Engineer: The target is an HTH hxlR-type domain-containing protein: MTRSRAQDPNLCGVTAAIAVIDGKWKSILLWLLESGPRRPGELRRQLPGLTEKVLTQTLREMEADGLVHREVYDVLPLRTEYSLTGFGRELSEALAPLSDWGHRRLEKLAASQPVS
The starting nanobody is: QVQLQESGGGLVQPGGSLRLSCAASGFTFSDNYMYWVRQAPEKGLEWVSTIFSKEGYSYYKDSVKGRFTVSRDNAKNTLYLQMNSLKPEDAAQYYCAKPKGRWPIPELVTEEEIYRGQGTQVTVSS

The predicted pose of the binder on its target:
Amino acid sequence: MTRSRAQDPNLCGVTAAIAVIDGKWKSILLWLLESGPRRPGELRRQLPGLTEKVLTQTLREMEADGLVHREVYDVLPLRTEYSLTGFGRELSEALAPLSDWGHRRLEKLAASQPVS
Amino acid sequence: QVQLQESGGGLVQPGGSLRLSCAASGFTFSDNYMYWVRQAPEKGLEWVSTIFSKEGYSYYKDSVKGRFTVSRDNAKNTLYLQMNSLKPEDAAQYYCAKPKGRWPIPELVTEEEIYRGQGTQVTVSS
Repeated sequence: MTRSRAQDPNLCGVTAAIAVIDGKWKSILLWLLESGPRRPGELRRQLPGLTEKVLTQTLREMEADGLVHREVYDVLPLRTEYSLTGFGRELSEALAPLSDWGHRRLEKLAASQPVS
Repeated sequence: QVQLQESGGGLVQPGGSLRLSCAASGFTFSDNYMYWVRQAPEKGLEWVSTIFSKEGYSYYKDSVKGRFTVSRDNAKNTLYLQMNSLKPEDAAQYYCAKPKGRWPIPELVTEEEIYRGQGTQVTVSS
């Protein structure tokens, strides 16, 4: 009973959800895309610590996970925009209560730390 | 449609106090977290505080913590900022803001990501 041939952390729904937003940037990118489609340059401008290479890789992972949609416009020069899918928007909605909990946790930590 | 109107700014001496108000309309105020943000001359927007819609929980930029208190009156659709122990570096145009994102990310306060009013000027003179 205790020996599973494959212990996949994605069997738990919470574990599966955390896996698709792991790393520094994915939840922030979901957040930025909530208000509408964005070009990669627009995303980088708002996130100064995010390199083009990391942004591209991160967006590809999010696309593979069904969270974002990449649209390529057939214009010269070619332009690419990213937007949330319906599934990505559902995940974004689920994260809002978690943010509330997280901010309350941060305040509890600040209240337990002596002011030097 | 979102409308925010700030008031209560003015000139104070260092160490003085001001209370800002913000009248909100065009959205369900009680369902929304709100920011105060500020902008000094030739600077970008700077997040000052967040107040959540639930339980009135609030969060502050470190440099104002302990001096500023954000509050809200959901019956009046009004947001407040009590500013005590004002310093010259607090001088700025102050804006009440409704963020477009579903949760607060203080590091991402830009014109593209908020609705705000015209602001109210706070000046701290020596």

Analyst: All structures and binding effects here are computed, not measured.

Engineer: The binder's Pro104, in CDR3, rests against target His103. Pro104Asp would impair recognition of the target. True?

Analyst: True, predicted recognition is impaired. The variant has no reliable modelled position, so its contacts are unknown. Proline restricts the backbone and may help shape this loop.

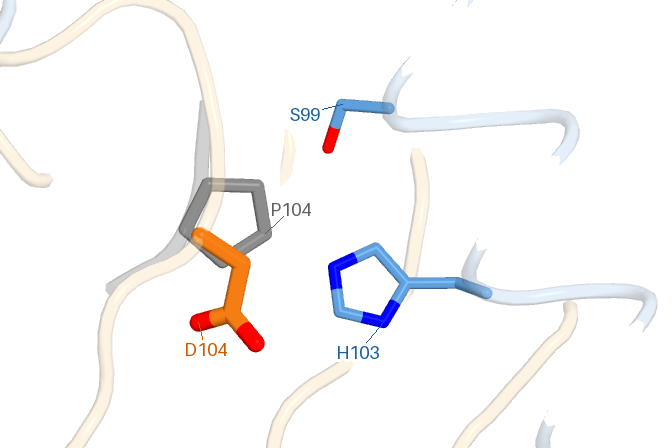
Pro104Asp near target Ser99 and His103, with the old side chain gray, the new one orange and target residues blue. Throughout, dashed lines are the polar contacts of just the one model drawn; the discussion ignores those that don't recur across predictions.

Engineer: Would Pro104Tyr, offering that same histidine an aromatic ring, be a step backward?

Analyst: Yes, predicted binding worsens, and the placement is again uncertain. With two very different replacements falling short, proline's compact, rigid ring is probably what matters.

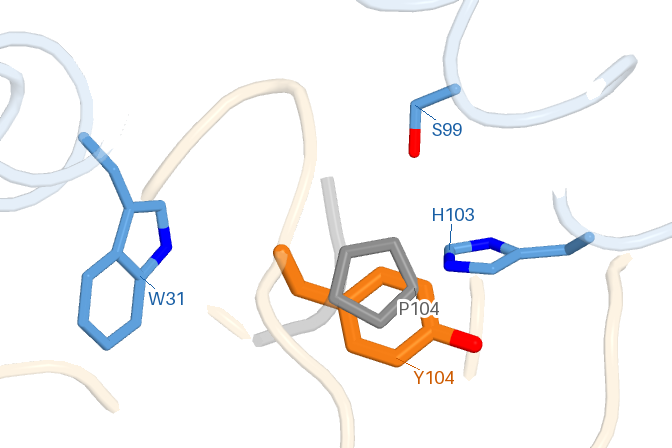
Pro104Tyr with target Trp31, Ser99 and His103.

Engineer: In CDR2, Phe52 lies against target Asp100 and His103. If the baseline acquires Phe52Ser, which way does binding move?

Analyst: Upward, most likely, and this becomes the baseline. Ser52 only grazes Asp100, but binder Tyr33 now meets that aspartate and hydrogen-bonds to it, while binder Tyr59 leaves target Glu107. Removing the bulky ring may let polar groups reach the carboxylate.

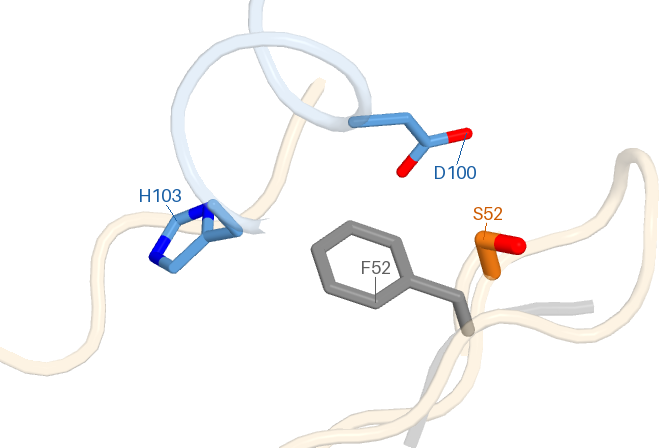
Phe52Ser beside target Asp100 and His103.

Engineer: Glu113 in CDR3 touches target Trp31 and Leu32 and forms a salt bridge with Arg38. What's the binding outcome of Glu113Asn?

Analyst: A predicted improvement, so it is carried forward. Asn113 keeps the Trp31 contact and hydrogen-bonds to target Gln46, giving up Leu32 and the salt bridge. A shorter, neutral amide may fit better here, and exposed salt bridges often contribute little.

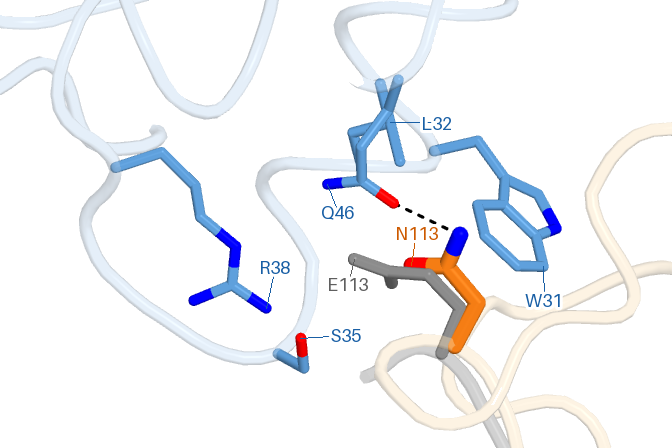
Glu113Asn among target Trp31, Leu32, Ser35, Arg38 and Gln46.

Engineer: On this baseline, binder Pro104 just brushes target Ser99. What does Pro104Asp do to affinity now?

Analyst: It lowers predicted affinity sharply. Asp104 touches and hydrogen-bonds to target His103, while a hydrogen bond the baseline makes from binder Ser52 to target Asp100 disappears. The new bond apparently cannot make up for losing proline's hold on the loop.

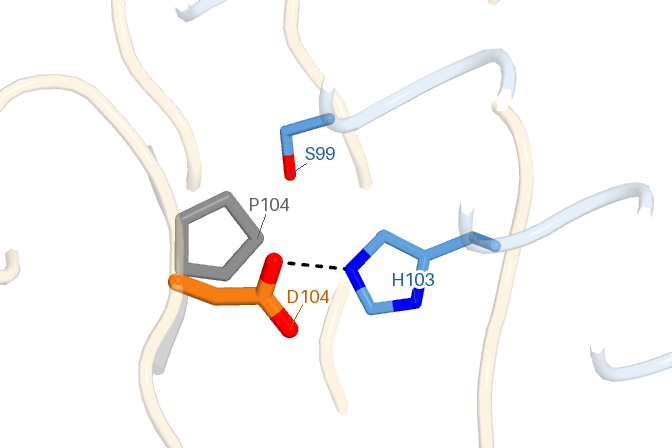
Pro104Asp next to target Ser99 and His103.

Engineer: Ile105 in CDR3 leans on target Trp31. Assuming the Ile105Leu variant were built, would it beat the baseline?

Analyst: Probably not; they are predicted to be even, so isoleucine stays. Leucine also meets Trp31, suggesting that either hydrophobic shape serves. Binder Leu108 gains contact with target Leu47, and Ser52 loses its bond to target Asp100.

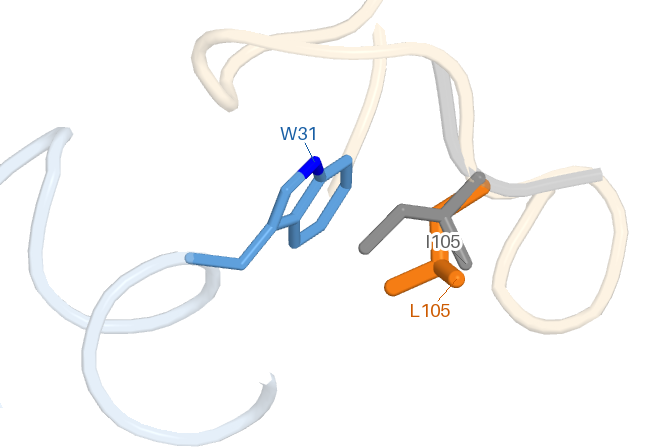
Ile105Leu against target Trp31.

Engineer: Gly101 in CDR3 makes only glancing contact with target Trp31 and Glu34. Gly101Ala would impair recognition. True?

Analyst: True, and the predicted loss is large. Alanine presses against both residues, and binder Leu108 reaches target Leu47. However, binder Arg102 loses its packing against Glu34, Trp103 leaves target Ser27, and the Ser52 bond goes. Even a methyl group seems enough to displace its neighbors in the loop.

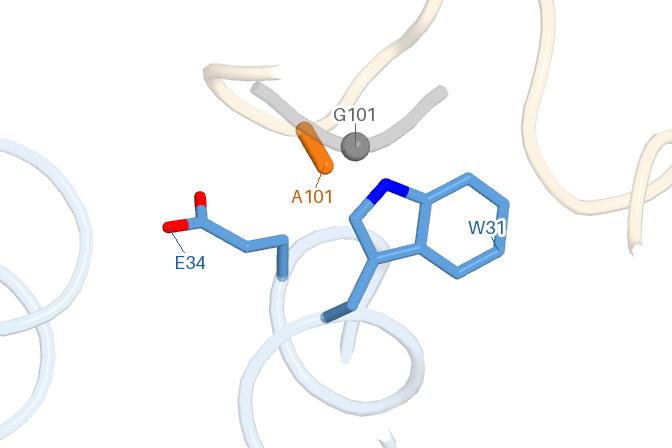
Gly101Ala beside target Trp31 and Glu34.

Engineer: Would Gly101Ile, with more hydrophobic surface next to target Trp31, be a step backward?

Analyst: Yes, modelled binding is far worse. No dependable arrangement emerges, but a branched side chain plausibly crowds a spot that seems too tight for alanine.

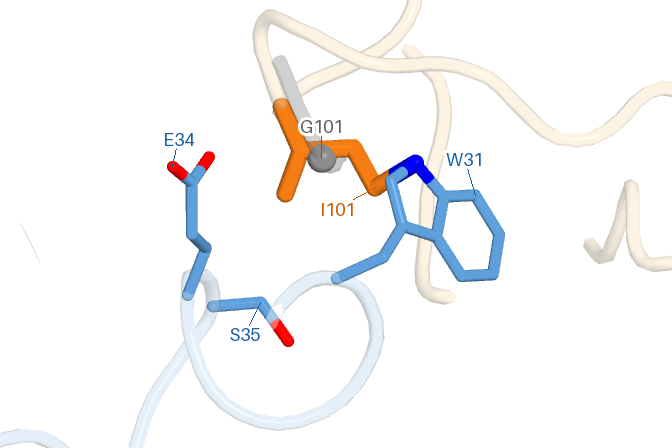
Gly101Ile with target Trp31, Glu34 and Ser35.

Engineer: Trp103 in CDR3 contacts target Ser27, Trp31, Ser92, Leu95, Ala96 and Ser99, with a backbone hydrogen bond to Trp31. Where would Trp103Asn take binding?

Analyst: Steeply downward, by prediction. The binder cannot be placed with confidence. The indole spans several helical residues, and a small amide presumably cannot fill that space.

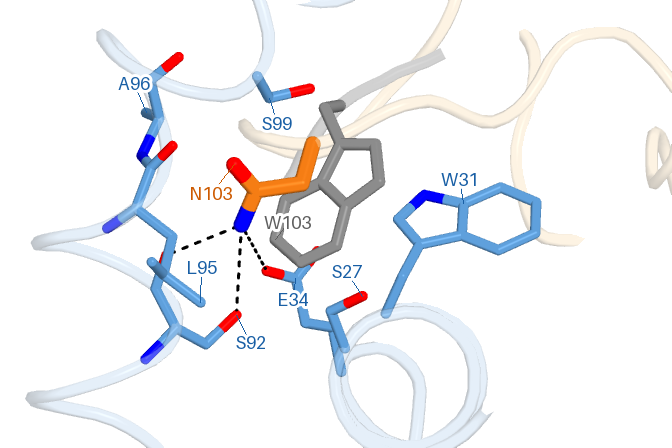
Trp103Asn among target Ser27, Trp31, Glu34, Ser92, Leu95, Ala96 and Ser99.

Engineer: Asn32 in CDR1 has no consistent contact with the target. What's the outcome of Asn32Ser?

Analyst: No meaningful shift in predicted binding, so the baseline stands. Serine finds no lasting partner either. The Ser52 bond to target Asp100 drops out here too, which suggests that its loss alone does not explain the large declines elsewhere.

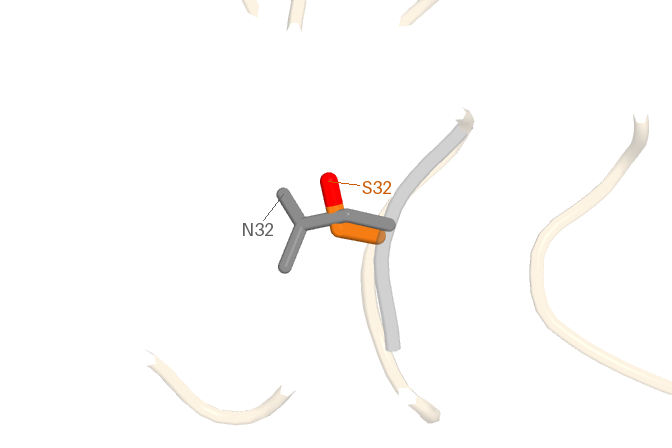
Asn32Ser, with no target residue close enough to draw.

Engineer: Back at binder Gly101, which skims target Trp31 and Glu34, what does Gly101Trp do to affinity?

Analyst: It greatly lowers expected affinity, leaving no trustworthy contacts to interpret. Alanine, isoleucine and tryptophan all fare badly, so the loop probably needs either the clearance or the backbone angles that glycine allows.

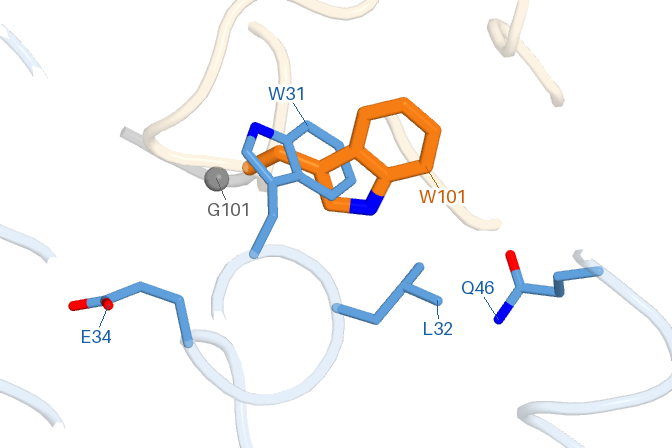
Gly101Trp laid onto the earlier design's pose, with target Trp31, Leu32, Glu34 and Gln46.

Engineer: Binder Ser52 hydrogen-bonds to target Asp100. If Ser52Arg were built, bringing a positive charge near that acid, would it beat the baseline?

Analyst: Probably not; it is predicted to fall short. Arg52 forms no salt bridge with Asp100 and instead sits near target Arg104, where like charges may repel. Since serine also outperforms phenylalanine, small size may matter as well.

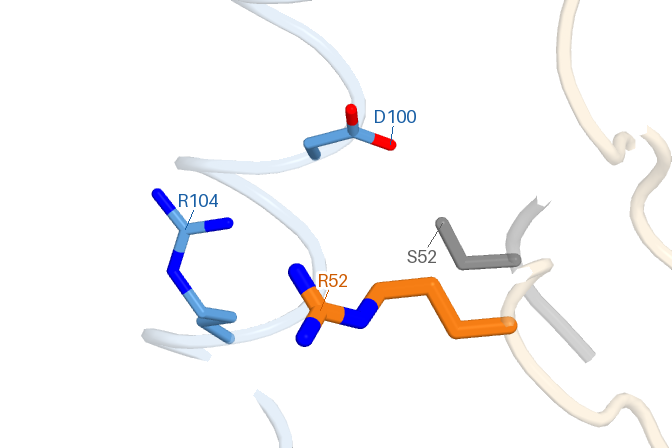
Ser52Arg near target Asp100 and Arg104.

Engineer: Tyr59 in CDR2 now lies against target His103. Tyr59Asn would impair recognition. True?

Analyst: True, computed recognition suffers. Asn59 has no stable target contact. Binder Tyr33 picks up packing and a hydrogen bond with His103, but Tyr57 leaves target Arg104, binder Trp103 leaves target Ala96, and the Ser52 bond is lost. The ring at 59 may help seat CDR2 against the helix.

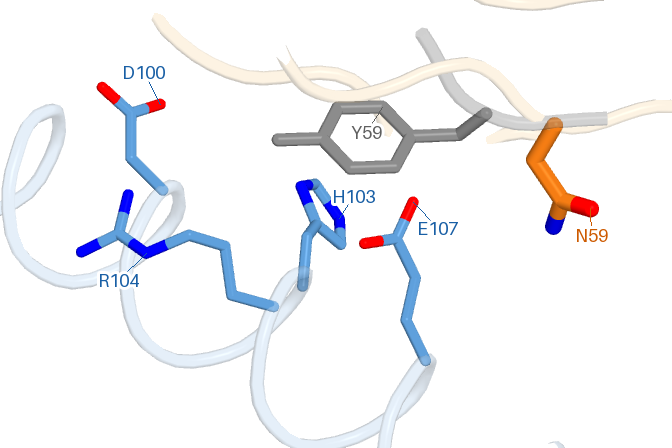
Tyr59Asn with target Asp100, His103, Arg104 and Glu107.

Engineer: Glu55 in CDR2 sits close to another negative charge, target Asp100. Would Glu55Thr be a step backward?

Analyst: No, a predicted step forward, and it joins the baseline. Thr55 scarcely contacts Asp100, so relief of repulsion is a likelier explanation than direct packing. Binder Tyr57 also gains a hydrogen bond to target His103, while Leu108 loses contact with target Leu32.

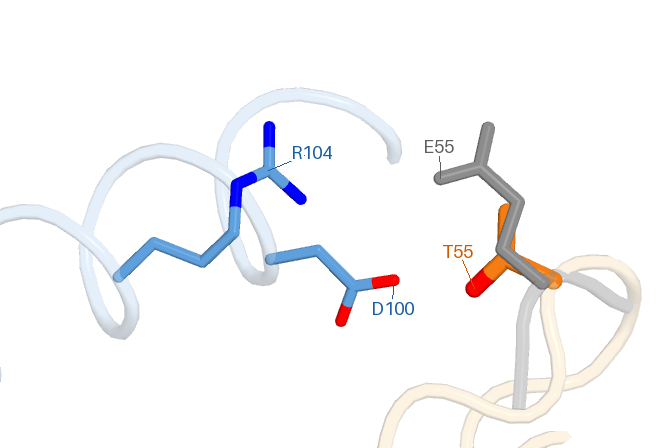
Glu55Thr near target Asp100 and Arg104.

Engineer: Binder Trp103 still spans the target from Ser27 and Trp31 to Ser92, Leu95, Ala96 and Ser99. If the baseline acquires Trp103Ala, which way does binding move?

Analyst: Far downward in the prediction. Ala103 touches only Ser92. Binder Tyr33 gains packing and a hydrogen bond to the backbone of target Ala96, and Lys54 meets target Pro97. Meanwhile, binder Tyr57 loses its Asp100 contact and His103 bond, and Arg102 no longer lies against target Glu34. The binder seems to shift without its anchor, which fits the asparagine result.

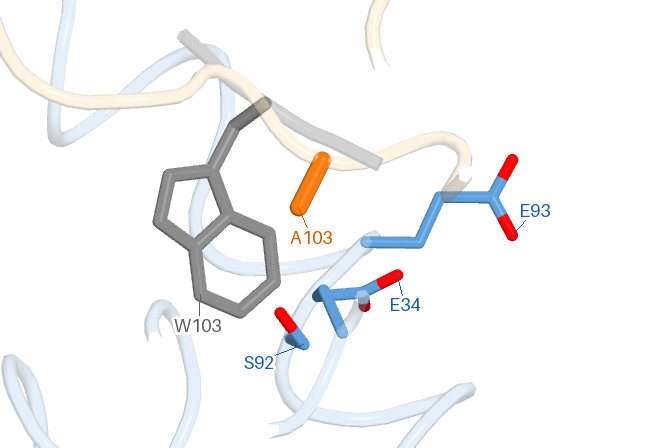
Trp103Ala, with the old binder laid onto the new pose, near target Glu34, Ser92 and Glu93.

Engineer: Which design is best overall?

Analyst: Phe52Ser/Glu55Thr/Glu113Asn, which has a confidently modelled interface and is predicted to bind far better than the start: QVQLQESGGGLVQPGGSLRLSCAASGFTFSDNYMYWVRQAPEKGLEWVSTISSKTGYSYYKDSVKGRFTVSRDNAKNTLYLQMNSLKPEDAAQYYCAKPKGRWPIPELVTEENIYRGQGTQVTVSS

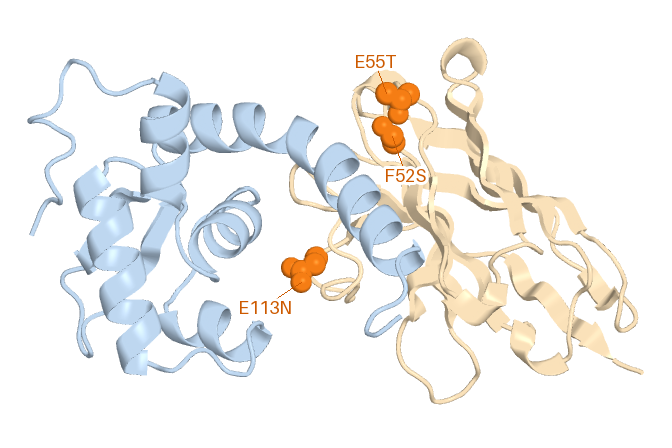
The final complex, with the target pale blue, the binder pale orange and side chains that differ from the start as orange spheres.

Engineer: What does this target want from a binder?

Analyst: The predictions favor a CDR3 with a large aromatic anchor, Trp103, supported by glycine at 101 and proline at 104. Target Trp31 takes hydrophobic contact from isoleucine or leucine at 105, and a neutral amide at 113 suits target Gln46. Binder Arg102 and Glu112 form salt bridges with target Glu34 and Arg45, though no variant tests them.

Around target Asp100, the predictions favor neutral hydroxyl groups: Tyr33, a small serine at 52 and threonine at 55. Binder Tyr57 and Tyr59 supply aromatic contact with target His103. The things to avoid are a side chain at 101, a small residue at 103, replacing Pro104 or Tyr59, bulk or positive charge at 52, and an acid at 55.